Scientist: A loop phenylalanine stands out at this site on a Knr4/Smi1-like domain-containing protein from Flavobacteriaceae. The target sequence is: MRIKAINKGDYAKTLSFQEFLGFKLPNDYFNFLVDNDGATIDEGYFYVKGLEDYILLEIFYGIEKCIKIHKEFKDDLPAESLIIGRDFGGGMILLVTVENDDFSKGIYYYDHSHFFEASNSENNTYFICNTFNEFIDILRDTILG

The starting antibody Fv is: VH: QVQLQESGPGLVKPSETLSLTCTVSGFSESSEGWHWVRQAPGKGLEWLGVIDGKGNTLYNTPFTSRLTISVDTSKNQFSLKLSSVTAADTAVYYCAREKGKYSLHWGQGTLVTVSS VL: EIVLTQSPDFQSVTPKEKVTITCRASQSVRGALHWYQQKPDQSPKLLIKHAKVLQSGIPSRFSGSGSGTDFTLTINSLEAEDAATYYCQQGLSYPQTFGQGTKLEIK

Predicted structure:
Amino acid sequence: MRIKAINKGDYAKTLSFQEFLGFKLPNDYFNFLVDNDGATIDEGYFYVKGLEDYILLEIFYGIEKCIKIHKEFKDDLPAESLIIGRDFGGGMILLVTVENDDFSKGIYYYDHSHFFEASNSENNTYFICNTFNEFIDILRDTILG
Amino acid sequence: QVQLQESGPGLVKPSETLSLTCTVSGFSESSEGWHWVRQAPGKGLEWLGVIDGKGNTLYNTPFTSRLTISVDTSKNQFSLKLSSVTAADTAVYYCAREKGKYSLHWGQGTLVTVSS
Amino acid sequence: EIVLTQSPDFQSVTPKEKVTITCRASQSVRGALHWYQQKPDQSPKLLIKHAKVLQSGIPSRFSGSGSGTDFTLTINSLEAEDAATYYCQQGLSYPQTFGQGTKLEIK
Repeated sequence: MRIKAINKGDYAKTLSFQEFLGFKLPNDYFNFLVDNDGATIDEGYFYVKGLEDYILLEIFYGIEKCIKIHKEFKDDLPAESLIIGRDFGGGMILLVTVENDDFSKGIYYYDHSHFFEASNSENNTYFICNTFNEFIDILRDTILG
Repeated sequence: QVQLQESGPGLVKPSETLSLTCTVSGFSESSEGWHWVRQAPGKGLEWLGVIDGKGNTLYNTPFTSRLTISVDTSKNQFSLKLSSVTAADTAVYYCAREKGKYSLHWGQGTLVTVSS
Repeated sequence: EIVLTQSPDFQSVTPKEKVTITCRASQSVRGALHWYQQKPDQSPKLLIKHAKVLQSGIPSRFSGSGSGTDFTLTINSLEAEDAATYYCQQGLSYPQTFGQGTKLEIK
């Protein structure tokens, strides 16, 4: 499995992105962005236990797209979290950077494509793993076919 | 679980407008596309067009002058109008739901015959 | 427009045999390739999404493989009920397109 950068990363651009967010990124994700301003991963399947389904990652967003998405969704997201990518299924990859009463730090699948009359955000948010690098390992290690 | 049901006249005269409605039931809300696909008797599947929940449309090139797809979100319905029909437009018409850039989930289909 | 070409167009098969159907895309569709089964007088039924993800309720004898431009649907031990027409479909770009179909018949 190879990570294919969409654009070369930039340390200064990533620092500016942190300033825009108003909180620090975990070191592993920060370092990823320095090397990869957006990326794709071939056959990046991962399992979502609470959904009981295999999901195919489409893209990790570059910084410009992350900013656009953050402006659109920030009022709906946990504090100090951001959307970092999407799957081919219309769901999104959520990175939570600080623990709070409702969420531990980590990578979540945010399945906003479901609509329920009595739904709340916890029903649409599924924990995947503790760190960005663990998520990369999951994408590498999930083999179908 | 989303269910799709096509409705409309099964017989349409040549040169008239074919008009179909797809009723969406169960639950549904998102950025998905809502599609029409048709299949002439004994032939393959032909994609006609898509509409999103905001009313943006995209039509397959051969149909751009004759096809109108519309949505009524308050009634959970989207519709097809195909003007100036001929016998070549005889087909089973399917409505279908797309989630993102994904696979389609199909209605039952309804046969429309274009005949004098 | 992305053209999908299936092979073969038609195959007469004996029960219990392994059947392989291919779909080739004119340009990469990455993993956005789906397989449908259509029996006479029925709507298409989704078998496999995203090239490899078997849908709930579909028998495990069906499997999918491939990425990019070359994709395969496999039926490992054909049953009589599998006689149908099979279509691939790409969902990466508009217009969405279908392969021309592969009809399987029982000998």

How do they meet?

Colleague: All structures and binding effects here are computed, and none has been tested experimentally. Numbering is sequential along each chain; antibody residues carry VH or VL, and the rest are the target's.

That phenylalanine, Phe88, is surrounded by VH Tyr102, VL Arg30, VL Ala32 and VL His50. Nearby, CDR-L2 lies against Tyr45 and Tyr54, while VL Lys49 and VL Lys52 form salt bridges with Asp53 and Glu43, respectively.

Scientist: What does VL R30Y/K52V do in the first round?

Colleague: Computed binding goes down sharply. VL Arg30 originally rests on Thr40 and Phe88 and hydrogen-bonds to the Glu58 backbone, while VL Lys52 pairs with Glu43. Removing two positive charges near acidic residues may be costly, but the variant cannot be placed reliably, so its contacts are unknown.

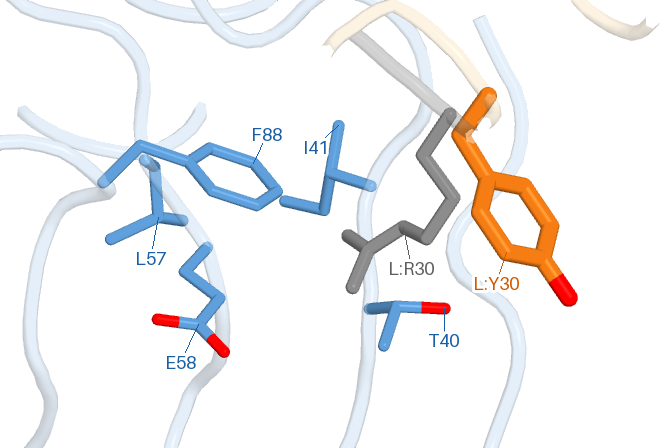
VL R30Y near Thr40, Glu58 and Phe88, with the old side chain gray, the new one orange and target residues blue. The close-ups each come from a single predicted structure, whose polar contacts are dashed; the discussion ignores those that don't recur across predictions.

Scientist: And VL R30F/G31N?

Colleague: A large predicted loss, with no dependable pose. Like tyrosine, phenylalanine lacks arginine's charge and flexible reach. VL Gly31 only grazes Leu56, and asparagine might crowd that spot or distort CDR-L1.

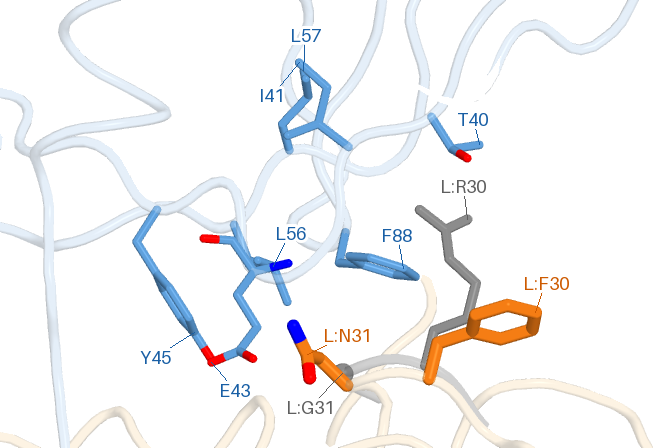
VL R30F/G31N near Thr40, Leu56 and Phe88.

Scientist: What about VH E29W/Y102F with VL V53M?

Colleague: Predicted affinity decreases greatly. In the starting design, VH Glu29 touches Phe115, VH Tyr102 hydrogen-bonds to the Phe88 backbone, and VL Val53 sits against Tyr45 and Tyr54. The missing tyrosine hydroxyl or the added bulk could matter, but the new arrangement is too uncertain to tell.

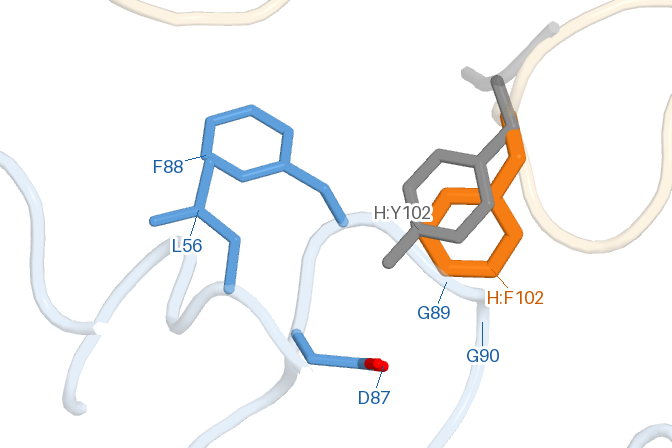
VH Y102F near Phe88 and Gly89.

Scientist: How does VH E29K/K99F with VL K49I fare?

Colleague: It is computed to be strongly unfavorable, and no clear binding mode emerges. Isoleucine cannot keep the salt bridge from framework residue VL Lys49 to Asp53. Reversing the charge beside Phe115 may also contribute, as may replacing VH Lys99, which brushes Phe88 and Gly89.

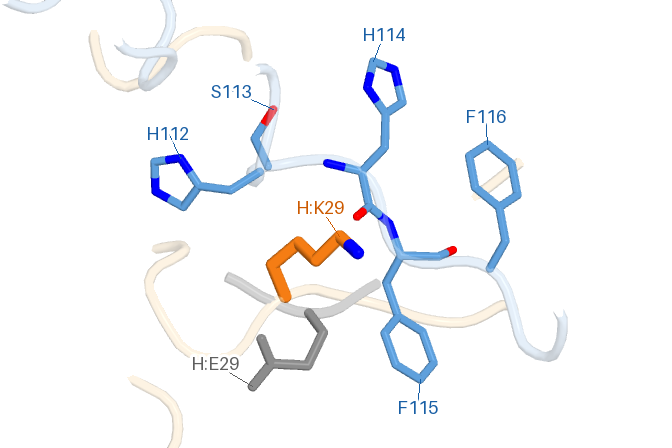
VH E29K near His114, Phe115 and Phe116.

Scientist: And VH Y102W with VL A32M/H50W?

Colleague: This is predicted to weaken binding severely. All three original residues touch Phe88, and all three replacements are larger. Overcrowding is plausible, though there is no trustworthy pose to show it.

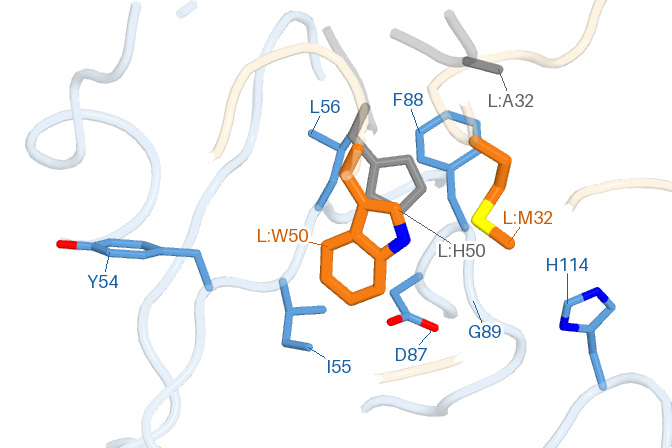
VL A32M/H50W near Leu56 and Phe88.

Scientist: What happens with VH Y102R and VL V53I?

Colleague: Computed binding goes down, so the starting design remains the current lead. VH Arg102 merely skims Phe88, giving up tyrosine's hydrogen bond and its packing against Phe88 and Gly89. VL Ile53 keeps valine's contacts, making the VH substitution the likelier cause.

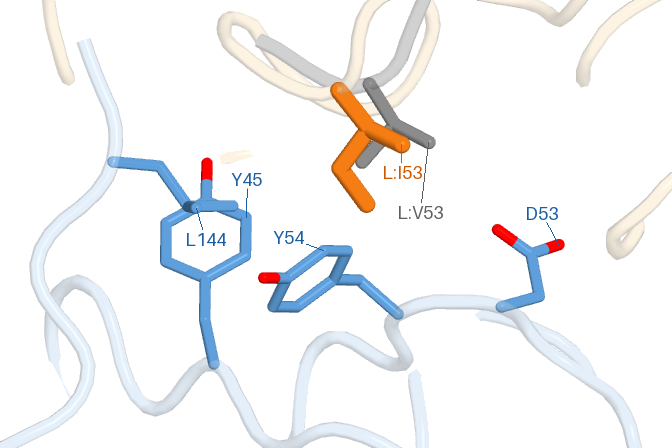
VL V53I near Tyr45 and Tyr54.

Scientist: What about VH S31R with VL H50F/V53I?

Colleague: Predicted affinity increases, and this becomes the current lead. VH Ser31 has no consistent partner, whereas the longer, positive arginine reaches the Gly89 backbone and forms a salt bridge with Asp111. VL Phe50 retains the packing against Leu56 and Phe88 and the backbone hydrogen bond to Tyr45, while VL Ile53 still meets Tyr45 and Tyr54. More hydrophobic side chains may suit that patch, but the three contributions cannot be separated.

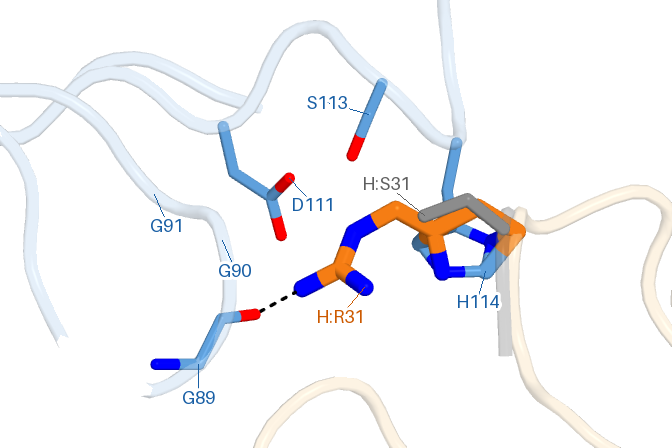
VH S31R near Gly89 and Asp111.

Scientist: And VH K101H with VL G31R?

Colleague: A steep predicted loss. VH Lys101 lightly touches Gly89, as VL Gly31 does Leu56, and the variant has no reliable placement. Both rounds replacing this glycine fare badly, hinting that it should stay small, though neither changes it alone.

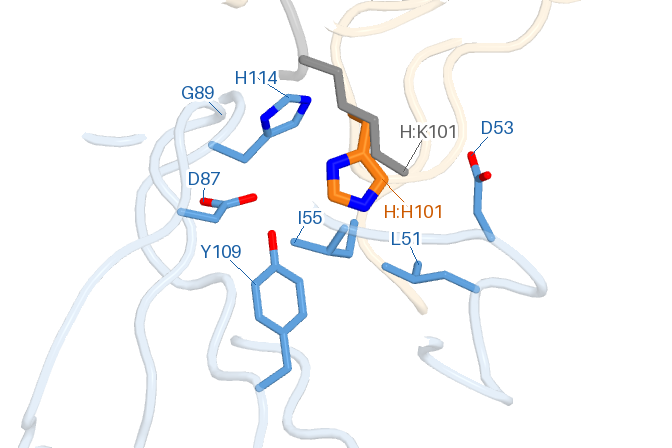
VH K101H near Asp53, Asp87 and Gly89.

Scientist: What does VH K99R/G100E do?

Colleague: It is computed to be favorable, and both substitutions carry forward. VH Lys99 has no lasting contact in the current lead, but arginine pairs with Asp111, perhaps helped by its broad guanidinium group. VH Glu100 only brushes Phe88, Gly89 and Gly90, little more than glycine does, so its role is unclear.

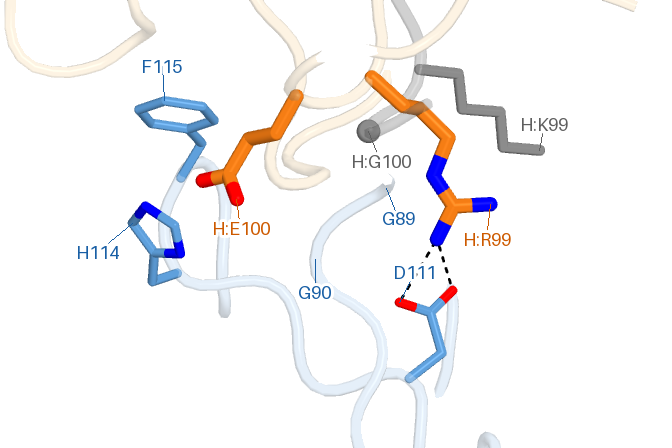
VH K99R/G100E near Gly89, Gly90 and Asp111.

Scientist: How about VH S28R/S30G?

Colleague: Predicted affinity is essentially unchanged, so neither is kept. VH Arg28 packs against Phe115, where serine only grazes Phe116. VH Gly30 trades faint contacts with those two rings for one with His114. Neither change evidently adds much overall.

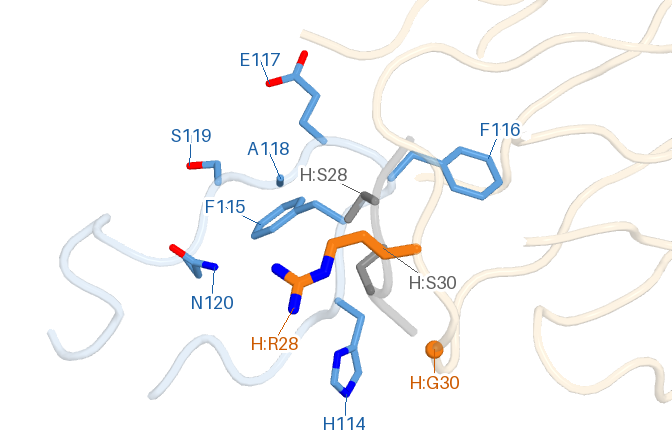
VH S28R/S30G near His114, Phe115 and Phe116.

Scientist: And VH R31W/D52F?

Colleague: Computed binding stays about level, and the current lead stands. By now VH Arg31 lies against His112 and His114 and hydrogen-bonds to the His112 backbone. Tryptophan loses those contacts, and VH position 52 has no steady partner either way. The pose shifts, and the contacts do not explain why binding holds up in the model.

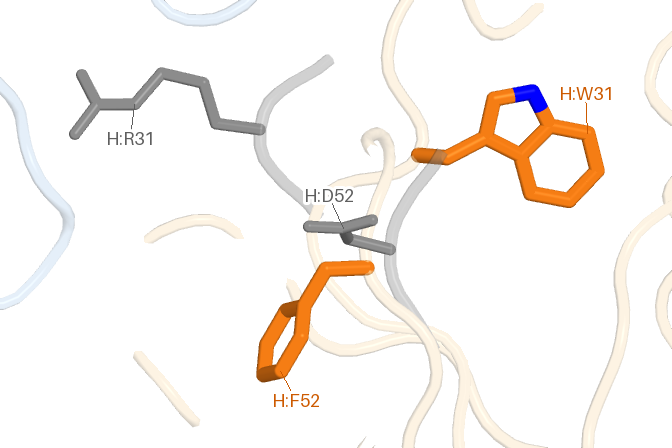
VH R31W/D52F, with no target residue close enough to draw.

Scientist: What comes of VH E29V with VL K52V?

Colleague: Predicted affinity decreases sharply. VL Val52 still meets Tyr45, Leu144 and Gly145 but cannot form the Glu43 salt bridge. VH Val29 loses slight contacts with Phe115 and Phe116, the antibody shifts, and VH Tyr102 no longer packs against Phe88. Together with the first round, this suggests that the lysine's charge matters.

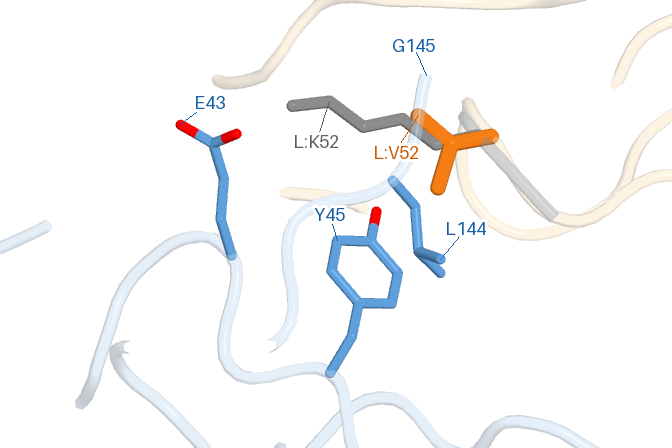
VL K52V near Glu43, Tyr45, Leu144 and Gly145.

Scientist: And VH R31A/E100S?

Colleague: That is predicted to weaken binding. The shorter side chains let go of His112, His114 and the Phe88 loop, and VL Lys52 loses Gly145. Since the tryptophan variant sheds the same VH Arg31 contacts without penalty, their loss alone seems an incomplete explanation.

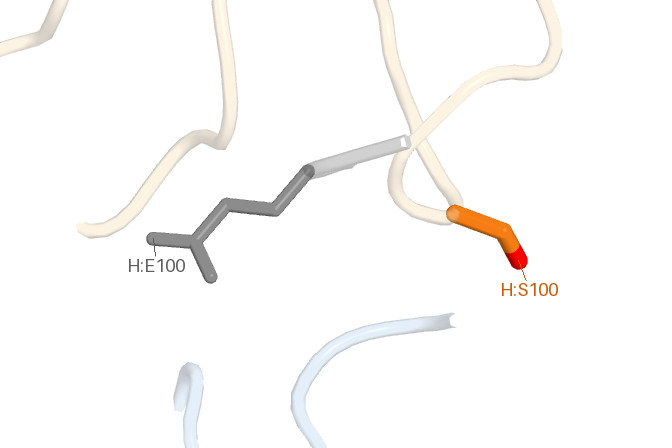
VH E100S, with no target residue near enough to show.

Scientist: What about VH E100T with VL F50H?

Colleague: Computed binding goes down a long way. Restored VL His50 keeps Tyr45 and Leu56 but loses Phe88 in a shifted pose, and VH Thr100 makes no regular contact. Histidine does reach Phe88 in the starting design, so the effect may depend on its surroundings, including the missing glutamate.

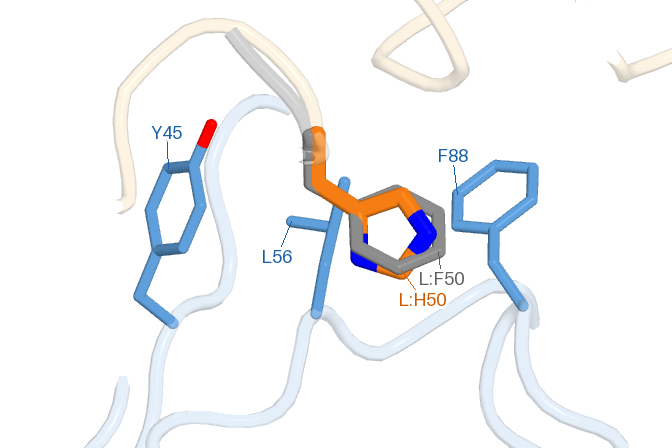
VL F50H near Tyr45, Leu56 and Phe88.

Scientist: And VH G33N with VL A32V?

Colleague: A predicted gain, and both join the current lead. VL Ala32 by now only grazes Phe88, whereas valine packs against it, plausibly filling a small gap with its two methyl groups. VH Asn33, like glycine, has no steady target contact, though an indirect effect is possible.

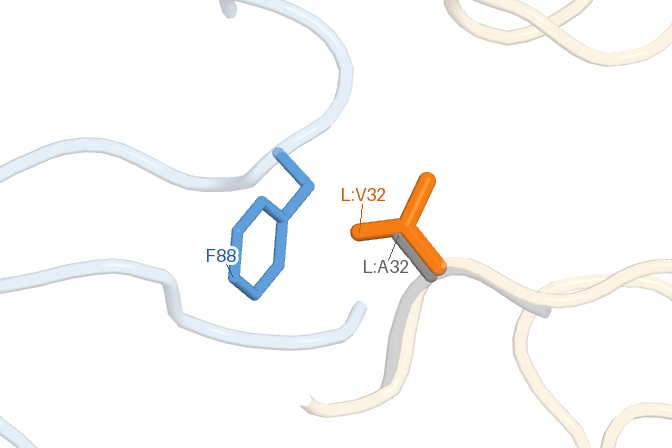
VL A32V beside Phe88.

Scientist: Which design comes out best overall?

Colleague: That one, carrying VH S31R/G33N/K99R/G100E and VL A32V/H50F/V53I, with a large predicted gain over the start and a confidently modeled interface. Its sequence is: VH: QVQLQESGPGLVKPSETLSLTCTVSGFSESRENWHWVRQAPGKGLEWLGVIDGKGNTLYNTPFTSRLTISVDTSKNQFSLKLSSVTAADTAVYYCAREREKYSLHWGQGTLVTVSS VL: EIVLTQSPDFQSVTPKEKVTITCRASQSVRGVLHWYQQKPDQSPKLLIKFAKILQSGIPSRFSGSGSGTDFTLTINSLEAEDAATYYCQQGLSYPQTFGQGTKLEIK

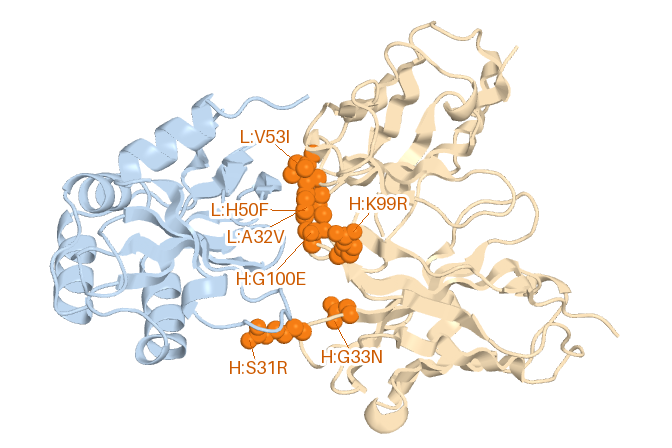
The whole final complex, with the target pale blue, the antibody pale orange and side chains that differ from the start as orange spheres.

Scientist: So what does this target want from a binder?

Colleague: The predictions favor snug hydrophobic packing around Phe88, supplied by VL Val32, VL Phe50 and VL Leu92, with aliphatic VL Ile53 against Tyr45 and Tyr54. They also favor long positive side chains around that patch: VL Arg30 at the Glu58 backbone, VL Lys49 at Asp53 and VL Lys52 at Glu43.

The VH preferences are less certain. VH Arg31 ends up against His112 and Phe115, and VH Lys101 against Gly89, while the earlier contacts of VH Arg99 and VH Tyr102 do not feature in the final model. VH Glu100 sits near the like-charged Asp53, yet both rounds replacing it bring predicted losses.

The predictions argue against removing those VL charges, enlarging VL Gly31, replacing VH Tyr102 or crowding Phe88 with several bulky residues at once. Every round combines substitutions, so each single-position preference remains an inference.